Designing a minibinder against an ERCC4 domain-containing protein

An exposed protein surface poses a chemical problem: a partner must displace water from it while satisfying the polar groups it buries. The site on this bacterial ERCC4 domain-containing protein combined a strand edge with helices bearing both greasy and charged side chains.

The target sequence: MKREFVILQDTREKKPLLFPETISMLDDTKPPWFRRSARIRLRVEKYPLKTGDYCLLGHEKTALIERKGSLREVAGYCLTKDGCRRFISQVDRLKDEAALPYLLLEGTPMDLLRPTTHVEKPGLAMDSFQRILYEKNVPLILLPAATTTARKAVGEWVARLLINGVISHGMESNDTDGGG

The starting 63-residue binder: SSSKSPTERDLEIAKRIMRAVFGGEENIIYISEEDLQILLKVLRAAAKGDGDVSFFFRFFFRR

A model of the two together, with the target as the first chain:
């Protein structure tokens, strides 16, 4: 297992997640009876991704995170015909691009259904959003967003999710072209 | 962060989250900040080679 992973962060991400400098993970190169941890260093690089917001350098087709930051963003997609078409296209690209697509929305169920000055009828936006995801068979993961502590927790979980995706799929990096 | 090892309740919460995320049974999955911290506590403990917690890595890897 690598001792360092580079997280690619899309250049258009306005409120990026916060990642720990290191995490400890079970070393999958050892039999379970050795019970060793590996200390993994994380580095973040900004990169203009074709689709999605986060992935690992050298493993861009393994796991891919698309992240919606607010109800307002969802409403921008889901309350117009053209917006819905763009969102459907975005979901289709996410599914085509990576073996493990993940769609995250920052917020709680209560806050995402509470009317605001920017979104007066959030239920309509969320109904449209949810129906599109049902049709595409893509689960929606709602995560906390309100505090620095929450953003750090989501960051660590996302880093673990991406790395475990690489380990689980046994993917070779793109820099080994054997038989490929 | 002040707790020792994961409790049995912590493991059940983490199992529920992992089944929701990777099991495909639910279309909308909410992970509260408290539950996310519990999940991270469990995942960090897996690095210590705890037998029950190591089982959760197999769930991650079997999508």
């Amino acid at each position: 297992m690598k001792r360092e992973f580079v997280i690619l962060q899309d250049t258009r991400e306005k409120k990026p997640l916060l990642f720990p400098e290191t995490i400890s993970m079970l070393d999958d190169t050892k039999p379970p009876w050795f019970r060793r941890s590996a200390r993994i260093r994380l580095r973040v690089e900004k990169y203009p991704l074709k689709t999605g917001d986060y992935c690992l350098l050298g493993h861009e087709k393994t796991a891919l995170i698309e992240r919606k930051g607010s109800l307002r963003e969802v409403a921008g997609y889901c309350l117009t015909k053209d917006g819905c078409r763009r969102f459907i296209s975005q979901v289709d690209r996410l599914k085509d691009e990576a073996a493990l697509p993940y769609l995250l929305l920052e917020g709680t169920p209560m806050d995402l259904l509470r009317p605001t000055t920017h979104v007066e009828k959030p239920g309509l936006a969320m109904d449209s959003f949810q129906r599109i995801l049902y049709e595409k068979n893509v689960p929606l993961i709602l995560l906390p967003a309100a505090t620095t502590t929450a953003r750090k927790a989501v960051g660590e979980w996302v880093a673990r999710l991406l790395i475990n995706g690489v380990i689980s799929h046994g993917m070779e990096s793109n820099d080994t072209d054997g038989g490929g | 962060s002040s707790s020792k090892s994961p409790t049995e309740r912590d493991l059940e919460i983490a199992k529920r989250i992992m089944r929701a995320v990777f099991g495909g049974e639910e279309n909308i999955i909410y992970i509260s900040e408290e539950d996310l911290q519990i999940l991270l506590k469990v995942l960090r403990a897996a690095a210590k080679g705890d037998g029950d917690v190591s089982f959760f890595f197999r769930f991650f890897f079997r999508r």

Every structure here was computed, as was every verdict on whether binding rose, fell or held; nothing was measured. Each design was made from the best so far, the incumbent, and compared with it. Replacements are always in the binder, and target residues are marked as such.

The first design combined L43D and G49W. L43, in the second helix, lay against target R160, and the backbone of loop residue G49 hydrogen-bonded to target R35. With these swapped in, the predicted binder ended up far weaker. No reliable placement emerged; lost nonpolar contact or a crowded loop could have been responsible.

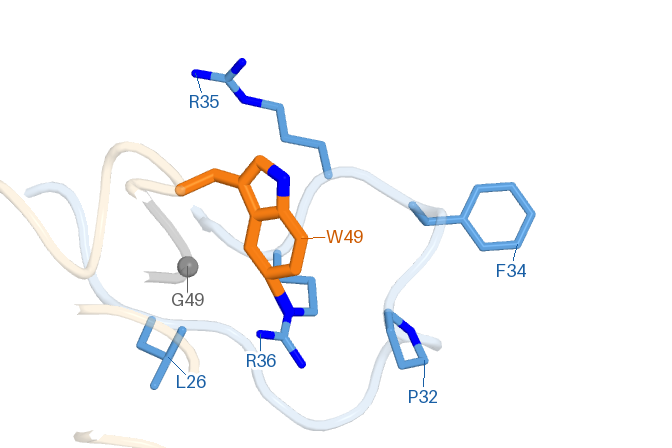
G49W beside target L26, P32, F34, R35 and R36, with the old side chain gray, the new one orange and the target blue. In every panel, a dashed line is a polar contact in that particular model; some don't hold up in repeat predictions, and the text doesn't count them.

Next came K15E, N27P and E33D. K15 had no lasting contact, loop residue N27 met target Y134 and the L140 backbone, and E33 touched target P144 and A150. The modelled interface was worse than the incumbent's. P27 kept its contacts, but the shorter D33 lost target A150, and hydrogen bonds to target R35 and S168 disappeared elsewhere.

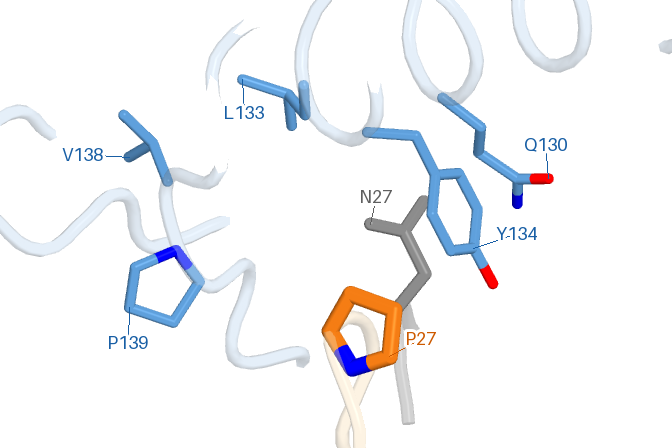
N27P with target Q130, Y134 and V138.

V21M and Q37D altered a first-helix valine nestled against target I141 and W157, and a glutamine that grazed target T149 and A153. Against the incumbent, this variant was predicted to bind far more weakly. Its position was uncertain, though methionine may have been too long for the valine's niche.

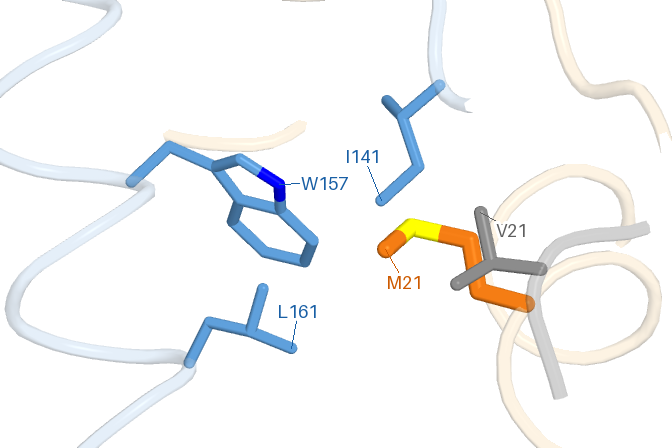
V21M with target I141, W157 and L161.

I29V came with K48A. Strand residue I29 paired with the backbone of target L140 and L142 and leaned on target I141, while K48 had no regular partner. The swaps gave a weaker predicted binder. V29 preserved the pairing but lost target I141, suggesting that the missing carbon mattered.

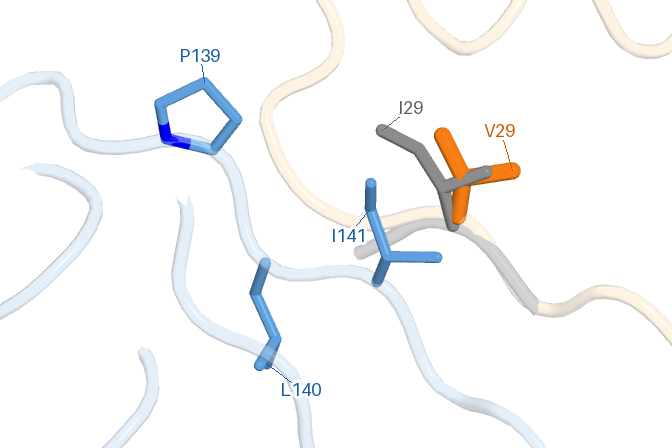
I29V with target P139, L140 and I141.

Another design joined I29V and E33D, at the strand and second-helix contacts just described, to F57I, where a third-helix phenylalanine skimmed target N164. The computed interface was far worse. No dependable complex formed in the model; shortening several side chains together may have removed too much contact.

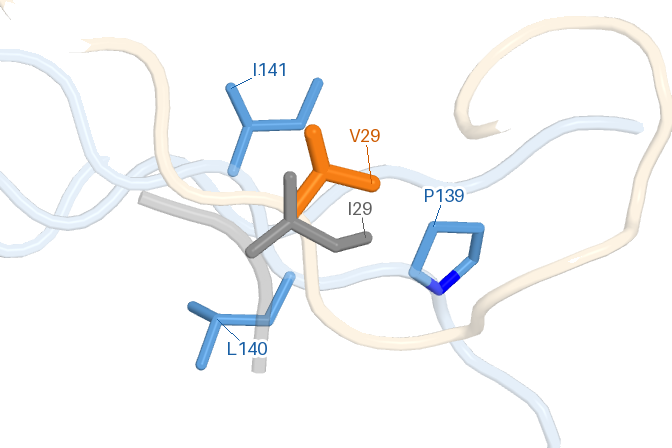
I29V at target residues P139 to I141.

E26M, F57E and F61L followed. E26 and F57 only brushed target P139 and N164, respectively, whereas F61 rested on target N164 and hydrogen-bonded to target S168. Predicted binding was far weaker than the incumbent's. M26 reached target Y134 and N137, and E57 formed a salt bridge with target R35, but L61 disengaged and L40 lost target W157. The gains apparently could not offset those losses.

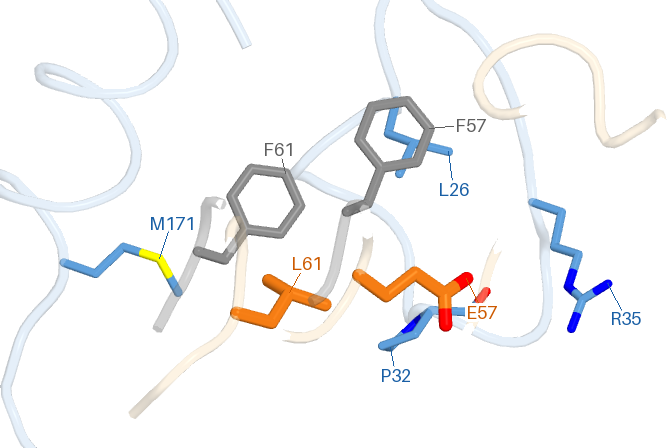
F61L and F57E near target L26, P32, R35 and M171, with the old binder laid onto the new pose.

A47Q and F57M changed an alanine tucked against target S24 and M25, and the same lightly engaged phenylalanine. Swapping them in left a far weaker predicted binder. The model could not settle on an arrangement, perhaps because glutamine needed more room than alanine.

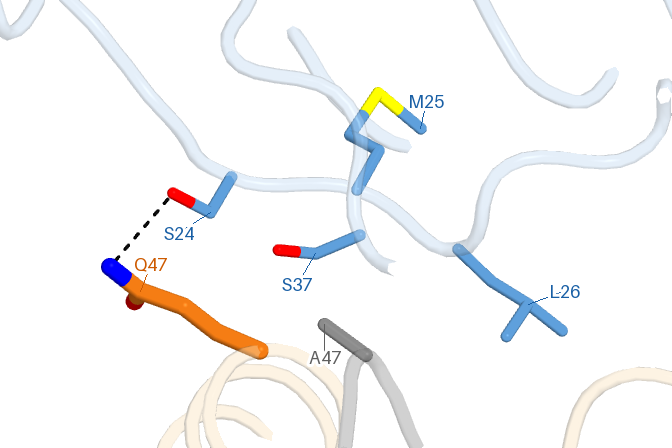
A47Q with target S24, M25, L26 and S37.

N27Q and F57R revisited the asparagine beside target Y134 and the phenylalanine near target N164. The modelled interface was better, and this design became the incumbent. Q27 additionally reached target Q130 and hydrogen-bonded to the target V138 backbone, while R57 lay against target L26. F60 gained target N164 as F61 left it. Longer reach plausibly helped, though neither replacement was tested alone.

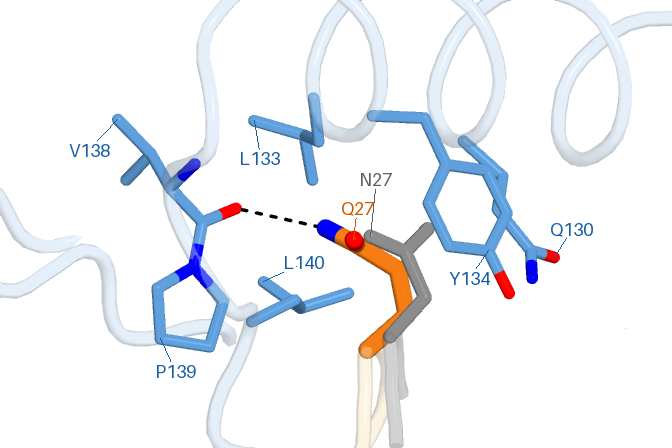
N27Q with target Q130, Y134, V138 and L140.

Q27N and R57F reversed those replacements, accompanied by F60L at the new contact with target N164. So how did the variant compare? It was predicted to bind more weakly. L60 still touched target N164 and F57 met target L26 and P32, but N27 lacked glutamine's extra contacts, consistent with their having helped.

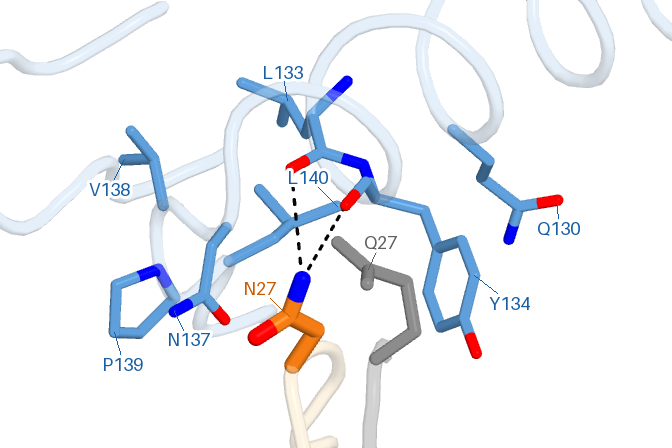
Q27N with target Q130, Y134, V138 and L140.

I31L and L40R altered the middle of the interface. Strand residue I31 touched target I141, L143 and W157, and L40 lay across target A153, E156 and W157. With both swapped in, predicted binding ended up far weaker. No trustworthy pose was found; altered branching or a charge amid nonpolar packing might explain it.

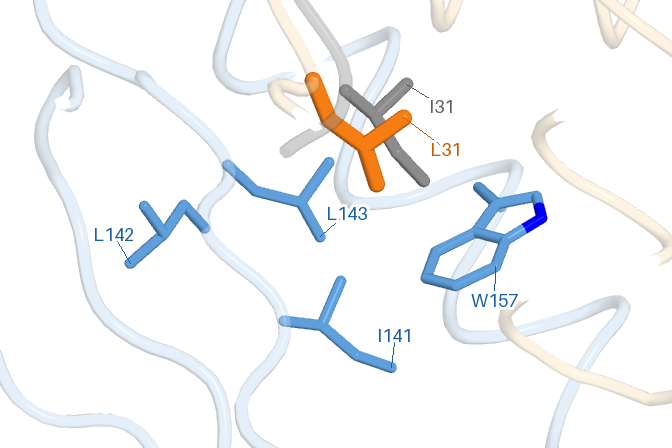
I31L near target I141, L143 and W157, with the variant laid onto the earlier design's pose.

F59M, F60K and R63D changed the binder's tail, where only F60, on target N164, had a consistent partner. The computed interface was worse. K60 merely grazed target S168 and the others stayed unengaged, pointing tentatively to the lost ring.

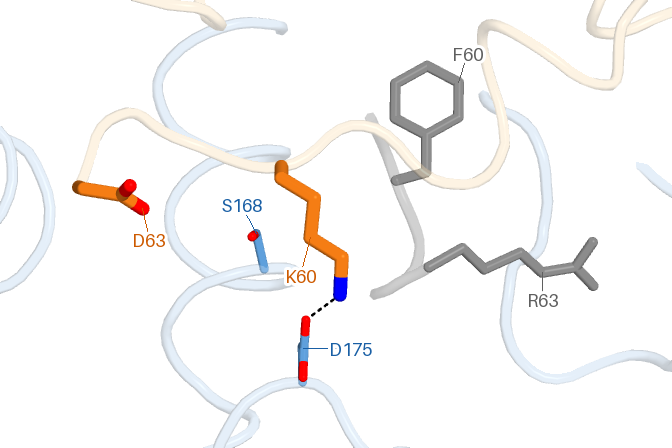
F60K and R63D near target S168 and D175, with the old binder laid onto the new pose.

I29L, F60K and F61L replaced the isoleucine on target I141, the ring on target N164, and F61, by then against target D28 and M171. This variant was expected to bind far more weakly than the incumbent. L29 kept the strand pairing but, like valine earlier, lost target I141. K60 detached and L61 moved to target L100, so both regions probably suffered.

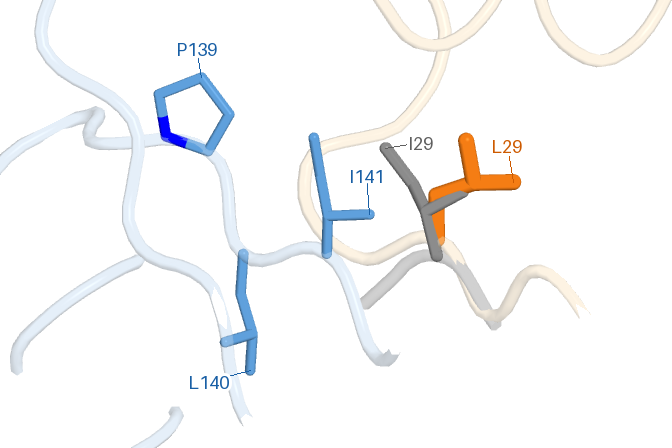
I29L with target P139, L140 and I141.

F22Y, E25T and R62G came next. F22 sat on target L161, E25 had no persistent contact, and R62 skimmed target E172. The swaps produced a stronger predicted binder, the new incumbent. Y22 retained target L161, T25 and G62 stayed free, and F61 gained target L26. These modest shifts did not clearly explain the improvement.

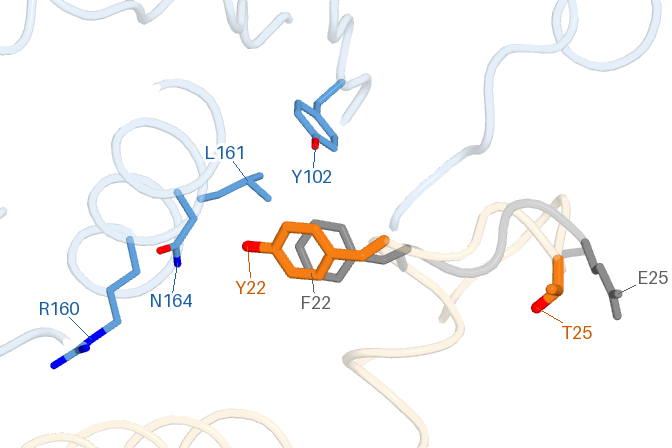
F22Y and E25T with target Y102, R160, L161 and N164.

E33R and L43V changed the second helix where it met target A150 and R160, respectively. The modelled interface was far worse. R33 shifted to target P144, which Y30 lost, while V43 still touched target R160. Charge reversal or reduced bulk may have hurt, but the contacts hardly accounted for so large a drop.

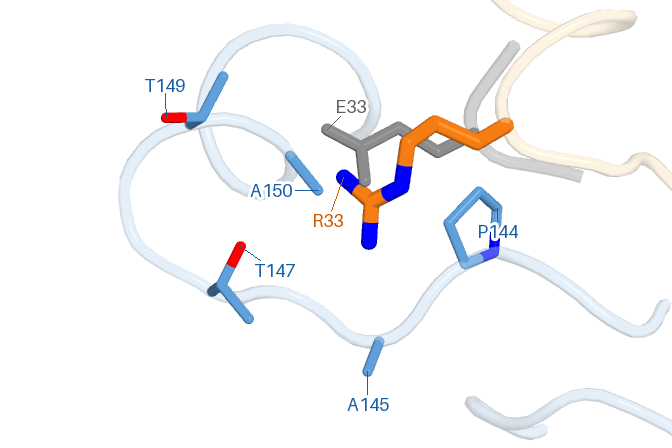
E33R with target P144, T149 and A150.

Q27P and L43Y replaced the glutamine touching target Y134 and V138, and the leucine on target R160. Set against the incumbent, the variant was predicted to bind more tightly, and it took over. P27 gave up the hydrogen bond to target V138 but kept target Y134 and L140, so glutamine's extra bond was dispensable here. Y43 may have offered target R160 a broader face, or proline may have stiffened the loop.

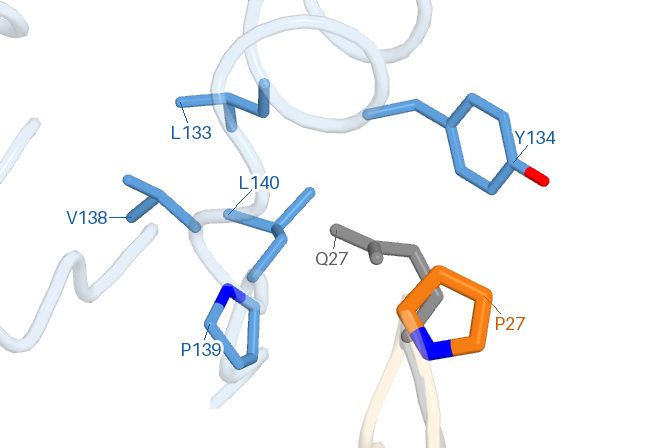
Q27P with target Y134, V138 and L140.

V21N, E33D and F56L altered residues touching target W157, A150 and, faintly, L26, respectively. Once they were swapped in, the predicted binder was far weaker. Its placement was unresolved; a polar amide beside the target's tryptophan was one plausible cost.

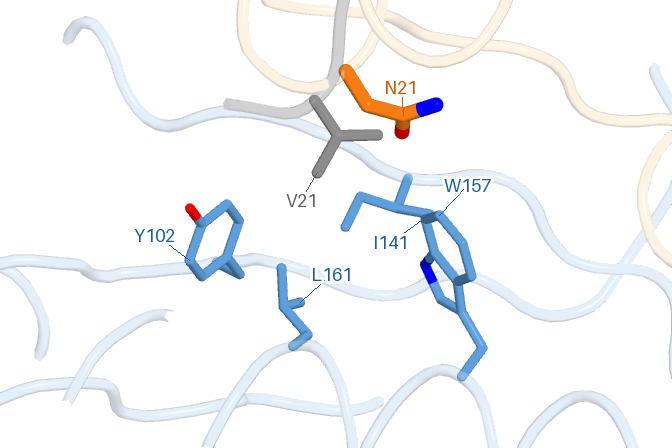
V21N with target I141, W157 and L161.

P27F and L40D changed the proline beside target Y134 and the leucine spanning target A153, E156 and W157. The computed interface was far worse. F27 added target N137, but D40 lost leucine's packing and put a negative charge near target E156, whose salt bridge with R44 vanished. Repulsion and lost burial were the likely causes.

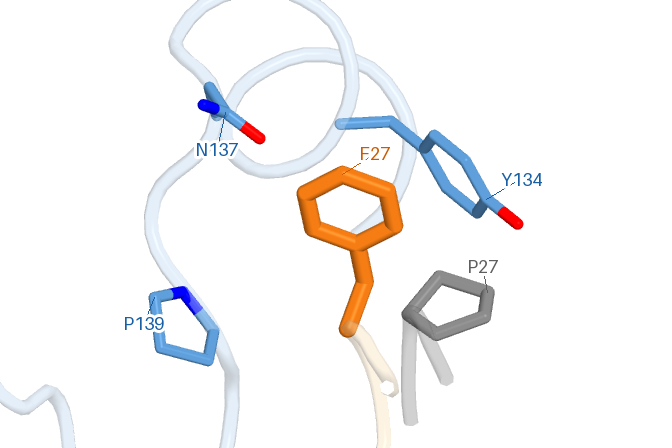
P27F with target Y134, N137 and P139.

L40Y and F60S replaced that same leucine and the ring on target N164. Compared with the incumbent, predicted binding was far weaker. No convincing complex emerged; tyrosine may have been too bulky, or serine too small.

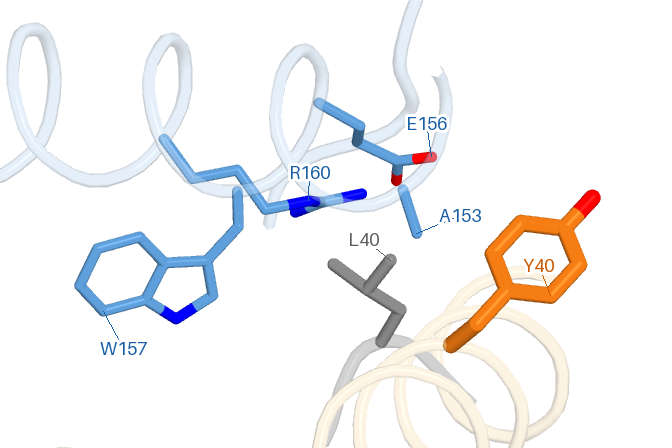
L40Y with target A153, E156, W157 and R160.

The best design overall was therefore the one made by Q27P and L43Y. It carried F22Y, E25T, N27P, L43Y, F57R and R62G relative to the start and was predicted to bind far better. In its confidently modelled complex, Y22 hydrogen-bonded to target N164 and R57 formed a salt bridge with target D28.

The final sequence: SSSKSPTERDLEIAKRIMRAVYGGTEPIIYISEEDLQILLKVYRAAAKGDGDVSFFRRFFFGR

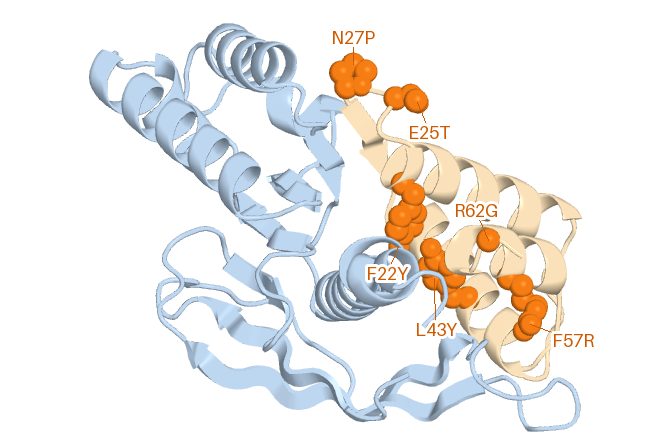
The final complex, with the target pale blue, the binder pale orange and side chains differing from the start as orange spheres.

The predictions favored a binder strand paired with target L140 and L142, with isoleucines at 29 and 31, and aliphatic side chains at 21, 31, 36 and 40 around target W157. Around that core, they favored tyrosine at 22 on target L161 and at 43 on target R160, proline at 27 beside target Y134, glutamate at 33 on target A150, a small residue at 47, arginines at 44 and 57 opposite target E156 and D28, and phenylalanines at 60 and 61.

They disfavored charge or extra bulk at 40, a longer or polar residue at 21, reshaping I29 or I31, aspartate at 33 or 43, and removing the tail's rings at 60 and 61. Because replacements always came in groups, these preferences remain inferences from combinations.